# Reading an antibody interface with a RidA family protein, mutation by mutation

The target was a RidA family protein from Cyanophyceae, the cyanobacteria. Its binding site combined two helical stretches with neighbouring loops, and the binder was an antibody Fv made of a VH and a VL chain.

Target sequence: MSQIERLNPTCLFNSIPFGFSQIVKAPAKARLVFIAGQLGEKSNGEPANDFETQVQWSFENLRLALQQANSSPQSVLKITILVVNLNQERLSYISASRREFFGEHKPASTIIPVPRVAGDGMEFEIDAIAIES

Starting design: VH: QVQLVQSGAEVKKPGSSVKVSCKASGGSFSLSPTHWVRQAPGQGLEYLGYIHVLLDKTNYNEKFKGRVTITADKSTSTAYMELSSLRSEDTAVYYCARWNNSPSSPQEFYWGQGTMVTVSS VL: DVVMTQSPLSLPVTLGQPASISCRSSQSLIDSIGVNMLYWFQQRPGQSPRRLIYKASDRASGVPDRFSGSGSGTDFTLKISRVEAEDVGVYYCMQRIQSRLTFGQGTKLEIK

This is the structural model for those sequences.
């Protein structure tokens, strides 16, 4: 049975406490799922009123998108996070949120500070590459 | 949807401790802070502190220096506030409060029903 | 700490007349997103505080349109266009620009 392999060799930084894996290998015949960037908004476009809530709503929207694609957080290979005004406080919240969301199944991850994301008043965006479960 | 249900009223003697519970319903308990606020009879609102379970952080109003401890139990979605070395001026209604961070609900600040703590000899 | 100052502290009003409550903060309440992190709560006698106005001007769900909030930065106002008997209570402003919340002293609204 082919499974997602998550590798964290000791020659690389120990990323596990921060909620991501250094290397993620997909099974040879997995069907790929590409999830567009998710913002901290309700389905009607109403933005969350603070940064932490935007992060939480973005992750919840990611969960919903994965579910609609017959996937799950456990099947995510790679995420990319876009964040406005990245500082240590925001980095800590993002890392903790990522750790909580993925649990034992930590994807590869990149966090990118950006001048803005694709919505007025939005400060956080997350996309994902996953496989069908 | 979001509800905060606190433990019942307590009568305490000076010098003892009280521990008030606050059970949250909803799926976001660990993802945002739980705040504690008190109100002495006829007085305004006074902030005690918060716990942020996700970040494993607490913050306390320095006025209570060492007398207040805020904890949480993630498995039961319950926050606790303990106030030690009680004095008569600690007689107050104690509230927990939280922002609702669910995208399916209004972005509102919810208060518990309050817990009356009476400190008398 | 952000200091919140309300005025007046006591507000006797005739039924059907307007009421106005001021709240001033010791520093700007505009966050990085451009949101005024200023909130109003109503506390009726014997009850918990309840939601009233968010983000300086947005009415919470179920709040009658006779309540309105305005202002930005450091100066904010809560208005009741026509006071009704059920409006009796204490009104508080609160800031959320910092994690440690602070409140105004409260304004006691009474029918005279």
């Amino acid at each position: 049975m082919s499974q997602i392999e998550r590798l964290n060799p000791t020659c690389l930084f120990n990323s596990i406490p921060f909620g991501f894996s250094q290397i993620v290998k997909a099974p040879a015949k997995a069907r790929l799922v590409f999830i567009a960037g998710q913002l901290g908004e309700k389905s009607n476009g109403e933005p969350a009123n603070d940064f932490e809530t935007q992060v939480q709503w973005s992750f919840e929207n990611l969960r919903l998108a994965l579910q609609q694609a017959n996937s799950s957080p456990q099947s995510v290979l790679k995420i990319t996070i876009l964040v406005v005004n990245l500082n240590q406080e925001r980095l800590s919240y993002i890392s903790a949120s990522r750790r909580e969301f993925f649990g034992e199944h930590k994807p590869a991850s990149t966090i990118i500070p950006v001048p803005r994301v694709a919505g007025d008043g939005m400060e956080f965006e997350i996309d994902a590459i996953a496989i069908e479960s | 949807q979001v509800q905060l249900v606190q433990s019942g009223a307590e009568v305490k003697k000076p010098g003892s401790s009280v521990k008030v519970s606050c059970k949250a319903s909803g799926g976001s308990f660990s993802l945002s802070p739980t705040h504690w606020v008190r109100q002495a009879p006829g007085q305004g609102l006074e902030y005690l502190g918060y716990i942020h379970v996700l970040l494993d952080k607490t913050n306390y109003n320095e006025k209570f220096k060492g007398r207040v401890t805020i904890t949480a139990d993630k498995s039961t979605s319950t926050a606790y506030m303990e106030l030690s070395s009680l004095r008569s001026e600690d007689t107050a209604v104690y509230y927990c409060a939280r922002w609702n961070n669910s995208p399916s609900s209004p972005q509102e600040f919810y208060w518990g029903q309050g817990t009356m703590v009476t400190v008398s000899s | 700490d952000v200091v919140m100052t309300q005025s007046p502290l006591s507000l006797p009003v005739t039924l059907g007349q307007p009421a106005s409550i001021s709240c001033r903060s010791s520093q700007s309440l505009i966050d990085s997103i451009g949101v005024n992190m200023l909130y109003w709560f109503q506390q009726r006698p014997g009850q918990s505080p309840r939601r009233l106005i968010y983000k300086a001007s947005d009415r919470a769900s179920g709040v009658p349109d006779r309540f309105s909030g305005s202002g930005s930065g450091t100066d904010f106002t809560l208005k009741i266009s026509r006071v009704e008997a059920e409006d009796v209570g204490v009104y508080y402003c609160m800031q959320r620009i910092q994690s440690r919340l602070t409140f105004g002293q409260g304004t006691k609204l009474e029918i005279k």

The helical part of the site spanned target F51 to E60 and R90 to E100, while the loops supplied K42, E46 to D50, N85, G121 and E123. Numbering runs sequentially along each chain and follows no antibody scheme. Antibody residues carry a VH or VL label, and unlabelled residues belong to the target.

Each design was made from the current lead and compared with it, beginning with the starting design. All structures and outcomes were computed, and none was measured in an experiment.

## VH CDR-H1 and CDR-H2 on the helical face

The first design carried VH L55S, replacing a CDR-H2 leucine that rested against target Y93. Predicted binding was reduced, and the leucine stayed. The variant could not be placed reliably on the target, so its contacts were unknown. A small, polar serine would probably cover the tyrosine ring less well.

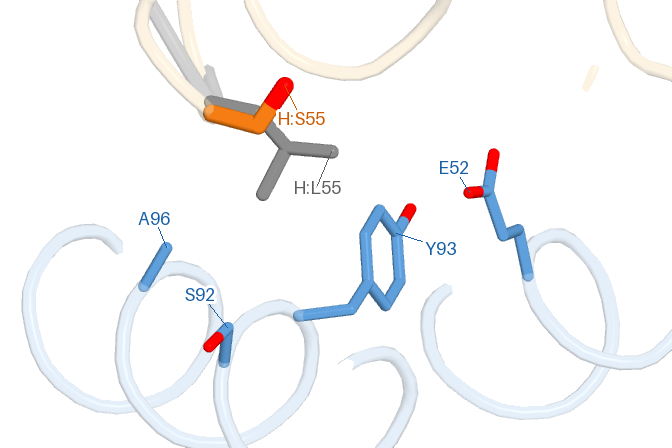
VH L55S is shown near target E52, S92, Y93 and A96, with the old side chain gray, the new one orange and the target's residues blue. Here and below, any dashes link polar atoms that lie close in one sampled model; some don't hold up in repeat predictions, and the text doesn't count them.

VH H52I changed a nearby histidine that hydrogen-bonded to target E52 and also touched Y93. This design was expected to be a weaker binder and was set aside. It too gave no dependable structure. Isoleucine offers a nonpolar surface, but its side chain cannot hydrogen-bond to E52, which may explain the loss.

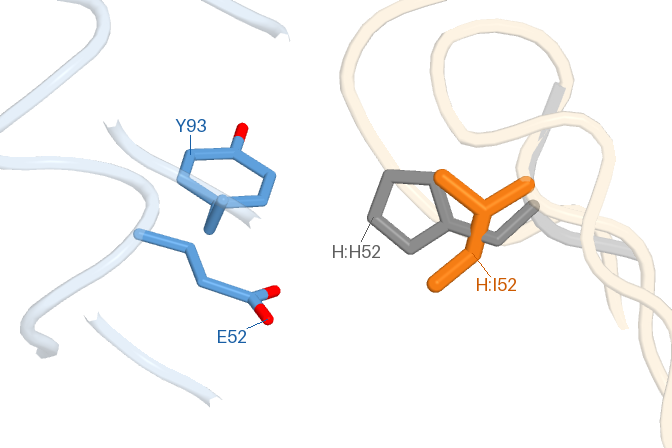
VH H52I is shown beside target E52 and Y93.

In CDR-H1, VH L31F replaced a leucine that lay against target Q56 and made a backbone hydrogen bond to Y93. Predicted binding improved, making this design the current lead. Phenylalanine preserved both contacts and also reached E100, suggesting that its larger ring bridged the two helices more fully.

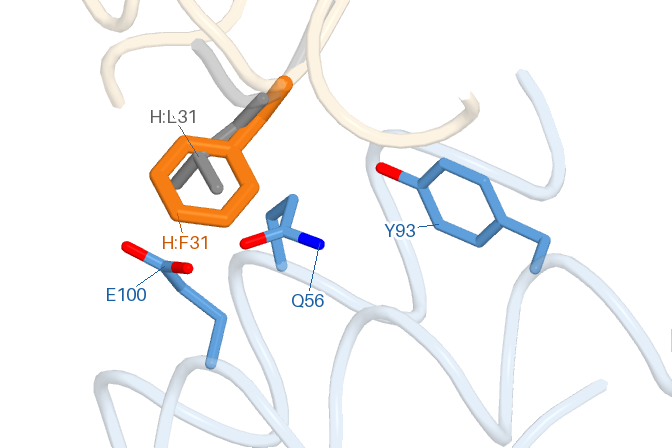
VH L31F is shown with target Q56, Y93 and E100.

VH H52D returned to the histidine between target E52 and Y93. Predicted binding fell sharply, so histidine was retained. No trustworthy model of the complex emerged, but aspartate would bring a negative charge close to that of E52. Both substitutions at this position were consistent with a need for a hydrogen-bond donor that can also lie against Y93.

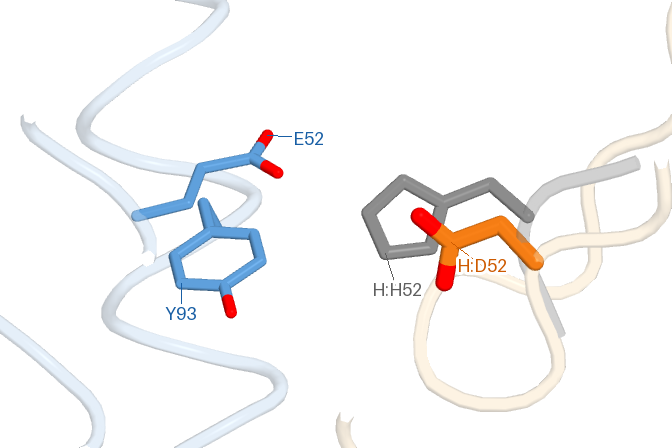
VH H52D is shown next to target E52 and Y93.

## VH CDR-H3 and VL CDR-L1 around the target's N49 loop

VH Q107L altered a CDR-H3 glutamine that hydrogen-bonded to target E46 and to the backbone of P47 and N49, while nestling against A48, N49 and W57. The result was expected to be a much weaker binder and was not carried forward. Its placement was uncertain. Leucine is similar in size but has no side-chain amide, so it probably left the loop's polar groups without a partner.

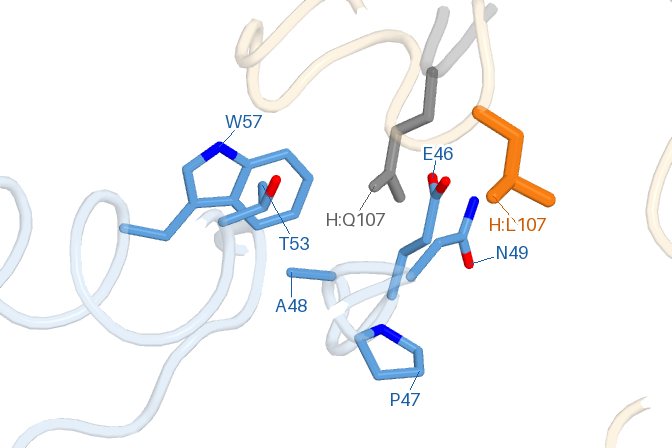
VH Q107L, overlaid on the earlier design's pose, is shown with target E46, P47, A48, N49, T53 and W57.

The next design paired two CDR-L1 mutations, VL D31N and VL I33L. The aspartate had no consistent target contact, and the isoleucine touched G121 and E123. Predicted binding was greatly improved, and both mutations entered the current lead.

VL N31 hydrogen-bonded to the backbone of target N49, while VL L33 sat against N49, D50, Q54 and E123. Elsewhere, VH W99 gained a hydrogen bond to D50 and VH S105 a backbone hydrogen bond to K42, whereas the bonds from VH N101 to T53 and VL K55 to N49 disappeared. Swapping a negative charge for a neutral donor plausibly suited this acidic region, although this design alone could not separate the two mutations.

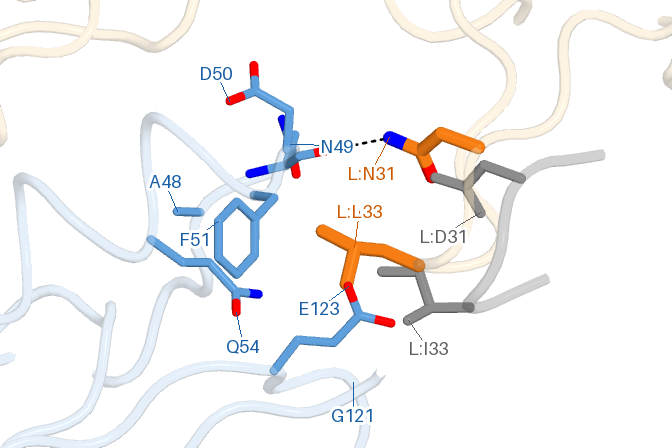
VL D31N and VL I33L are shown with target A48, N49, D50, F51, Q54, G121 and E123.

VH Q107P replaced the CDR-H3 glutamine, which now hydrogen-bonded to target E46, P47 and N49 and still lay against A48 and W57. This mutation reduced predicted binding, and glutamine remained. Proline only grazed N49, and the bonds from VH W99 to D50 and VH S105 to K42 were lost. Like leucine, it lacked the amide that seemed to hold this loop, and its rigid ring may also have shifted CDR-H3.

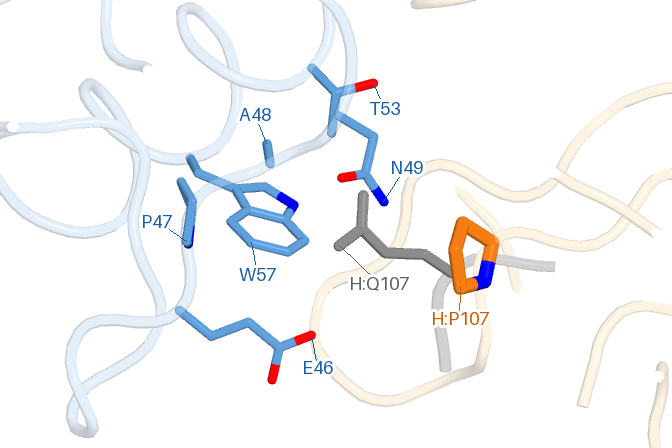
VH Q107P is shown among target E46, P47, A48, N49, T53 and W57.

## Nonpolar side chains near target E100 and E123

VH L54I reshaped a CDR-H2 leucine that contacted target Y93, A96 and E100. Predicted binding was essentially unchanged, and the current lead kept its leucine. Isoleucine still met Y93 and A96 but no longer reached E100, so that particular contact apparently contributed little.

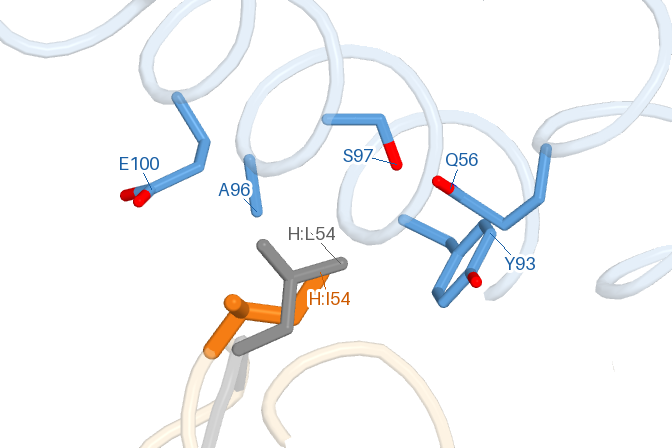
VH L54I is shown with target Q56, Y93, A96, S97 and E100.

Another design restored two starting residues through VH F31L and VL L33I. The phenylalanine had contacted target Q56, Y93 and E100, and the leucine N49, D50, Q54 and E123. Predicted binding held about level, leaving the current lead in place. VH L31 gave up E100, and VL I33 traded N49 for G121. This variant differed from the start only by VL D31N, which pointed to that mutation as the main source of the earlier large gain.

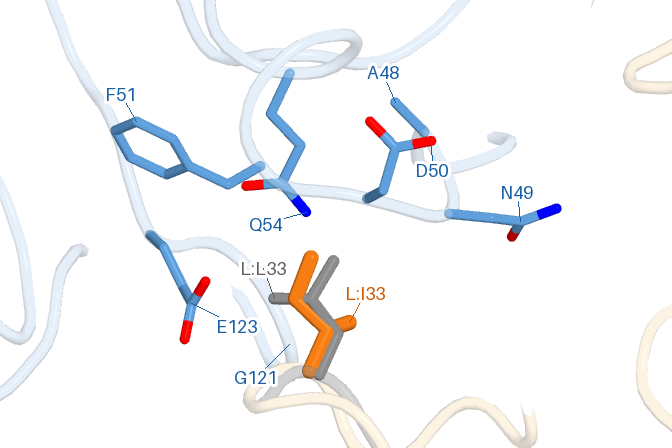
VL L33I is shown with target A48, N49, D50, F51, Q54, G121 and E123.

VL L33F put an aromatic ring in place of the leucine lying among target N49, D50, Q54 and E123. A weaker binder was predicted, and the mutation was dropped. Phenylalanine kept those neighbours and added F51 and G121, but VH Q107 stopped packing against N49. The ring may have crowded the loop shared by the two chains. Touching more of the target did not guarantee a better fit.

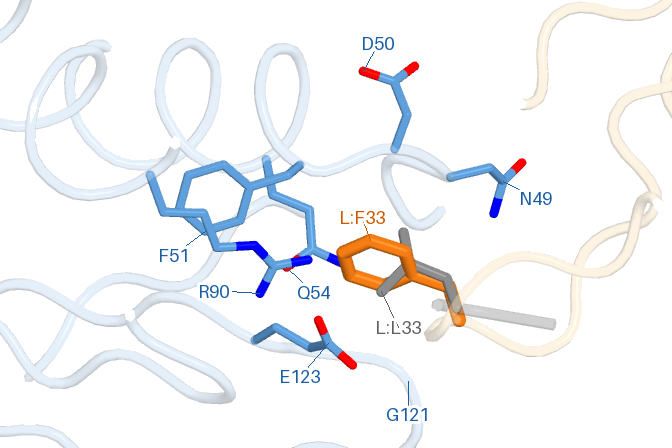
VL L33F is shown amid target N49, D50, F51, Q54, R90, G121 and E123.

## Target D50 and the adjoining helix

VH N101I changed a CDR-H3 asparagine whose only steady contact in the current lead was a backbone hydrogen bond to target W57. The design was expected to be a stronger binder and became the current lead. Isoleucine preserved that bond and settled against E52, T53 and Q56, although VH W99 lost its hydrogen bond to D50. Even polar residues have carbon surfaces, and the branched, nonpolar side chain probably covered these better than asparagine had.

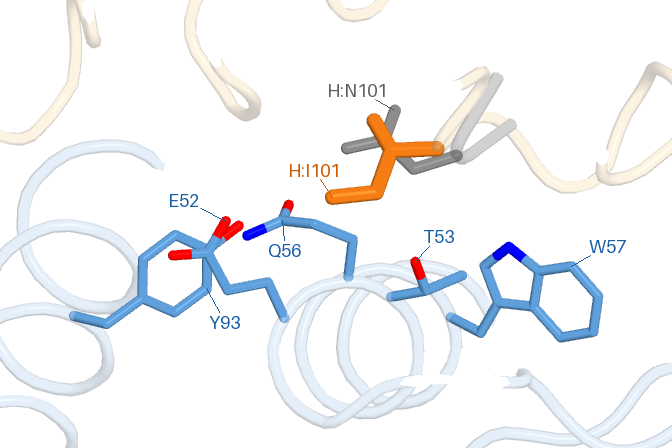
VH N101I is shown with target E52, T53, Q56, W57 and Y93.

VH F31L was then made on its own, removing the ring that lay against target Q56 and E100. It made no appreciable difference to predicted binding, and phenylalanine stayed. Leucine kept the Q56 contact and the backbone bond to Y93 but fell short of E100. The ring's early advantage seemed to matter less once other parts of the interface had changed.

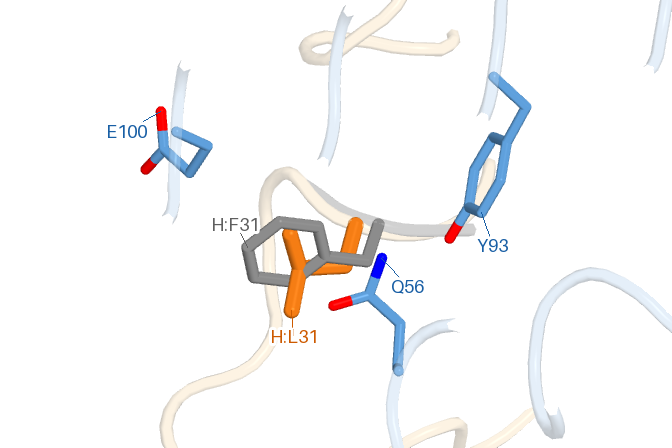
VH F31L is shown beside target Q56, Y93 and E100.

VH I101F was combined with VL L33I. The VH isoleucine had covered target E52, T53 and Q56, and the VL leucine had touched N49, D50, Q54 and E123. Predicted binding was reduced, so neither mutation was kept.

VH F101 held E52, T53 and the backbone bond to W57 but lost Q56, while VL I33 again exchanged N49 for G121. VH H52 also lost its contacts with E52 and Y93, and VH P103 its contact with E60. Because VL L33I had been tolerated in an earlier pair, the bulky ring was the likelier cause, though it was never tested alone.

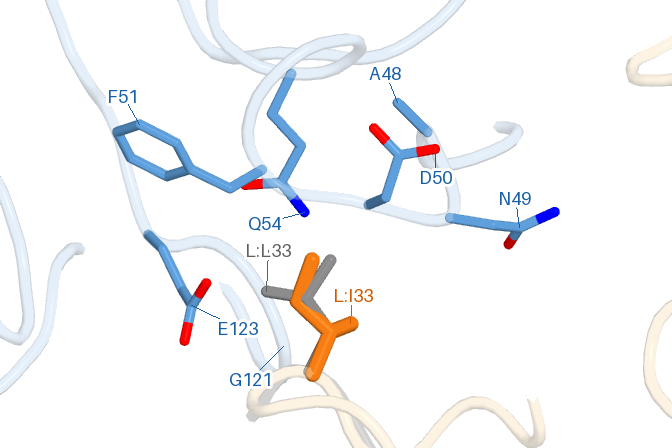
VL L33I is shown near target A48, N49, D50, F51, Q54, G121 and E123.

VH F31Y was paired with VL R96E. The phenylalanine had contacted target Q56, Y93 and E100, and the CDR-L3 arginine had formed a salt bridge with D50. This design was expected to be a far weaker binder, and the current lead stood.

VH Y31 reproduced the phenylalanine's contacts, but VL E96 found no stable partner. VH P103 lost a backbone hydrogen bond to K42, and VH Q107 lost its E46 bond and A48 contact, while VH L54 picked up S97. Reversing the charge beside D50 was the most plausible explanation, although an effect of the tyrosine could not be excluded.

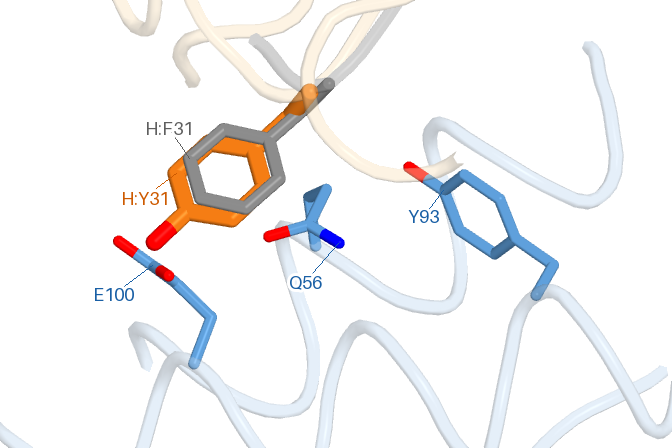
VH F31Y is shown with target Q56, Y93 and E100.

## The interface as a whole

The best design overall carried VH L31F, VH N101I, VL D31N and VL I33L. Its predicted binding was greatly improved over the start, and its interface was modelled with confidence.

Final design: VH: QVQLVQSGAEVKKPGSSVKVSCKASGGSFSFSPTHWVRQAPGQGLEYLGYIHVLLDKTNYNEKFKGRVTITADKSTSTAYMELSSLRSEDTAVYYCARWNISPSSPQEFYWGQGTMVTVSS VL: DVVMTQSPLSLPVTLGQPASISCRSSQSLINSLGVNMLYWFQQRPGQSPRRLIYKASDRASGVPDRFSGSGSGTDFTLKISRVEAEDVGVYYCMQRIQSRLTFGQGTKLEIK

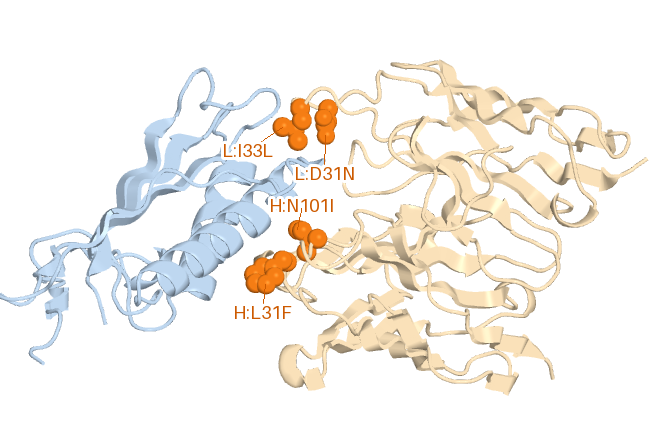
The whole final complex is shown with the target pale blue, the binder pale orange and the side chains that differ from the start as orange spheres.

Along the target's E46 to D50 loop, the predictions favored well-matched polar groups: glutamine at VH 107 for its hydrogen bonds, neutral asparagine at VL 31 for the N49 backbone and, probably, positively charged arginine at VL 96 for D50.

On the helices, they favored histidine at VH 52 between E52 and Y93, leucine at VH 55 against Y93, and a medium-sized, nonpolar isoleucine at VH 101. Other positions were more forgiving. Leucine or isoleucine served at VH 54 and apparently at VL 33, and phenylalanine at VH 31 outperformed leucine only in the starting background.

The predictions argued against acidic side chains near target D50 and E52, against replacing the hydrogen-bonding side chains at VH 52 and VH 107 with nonpolar ones, and against shrinking VH 55 to serine. They also disfavored a bulky ring at VL 33 and possibly at VH 101, where the larger side chain came with lost contacts elsewhere in the interface.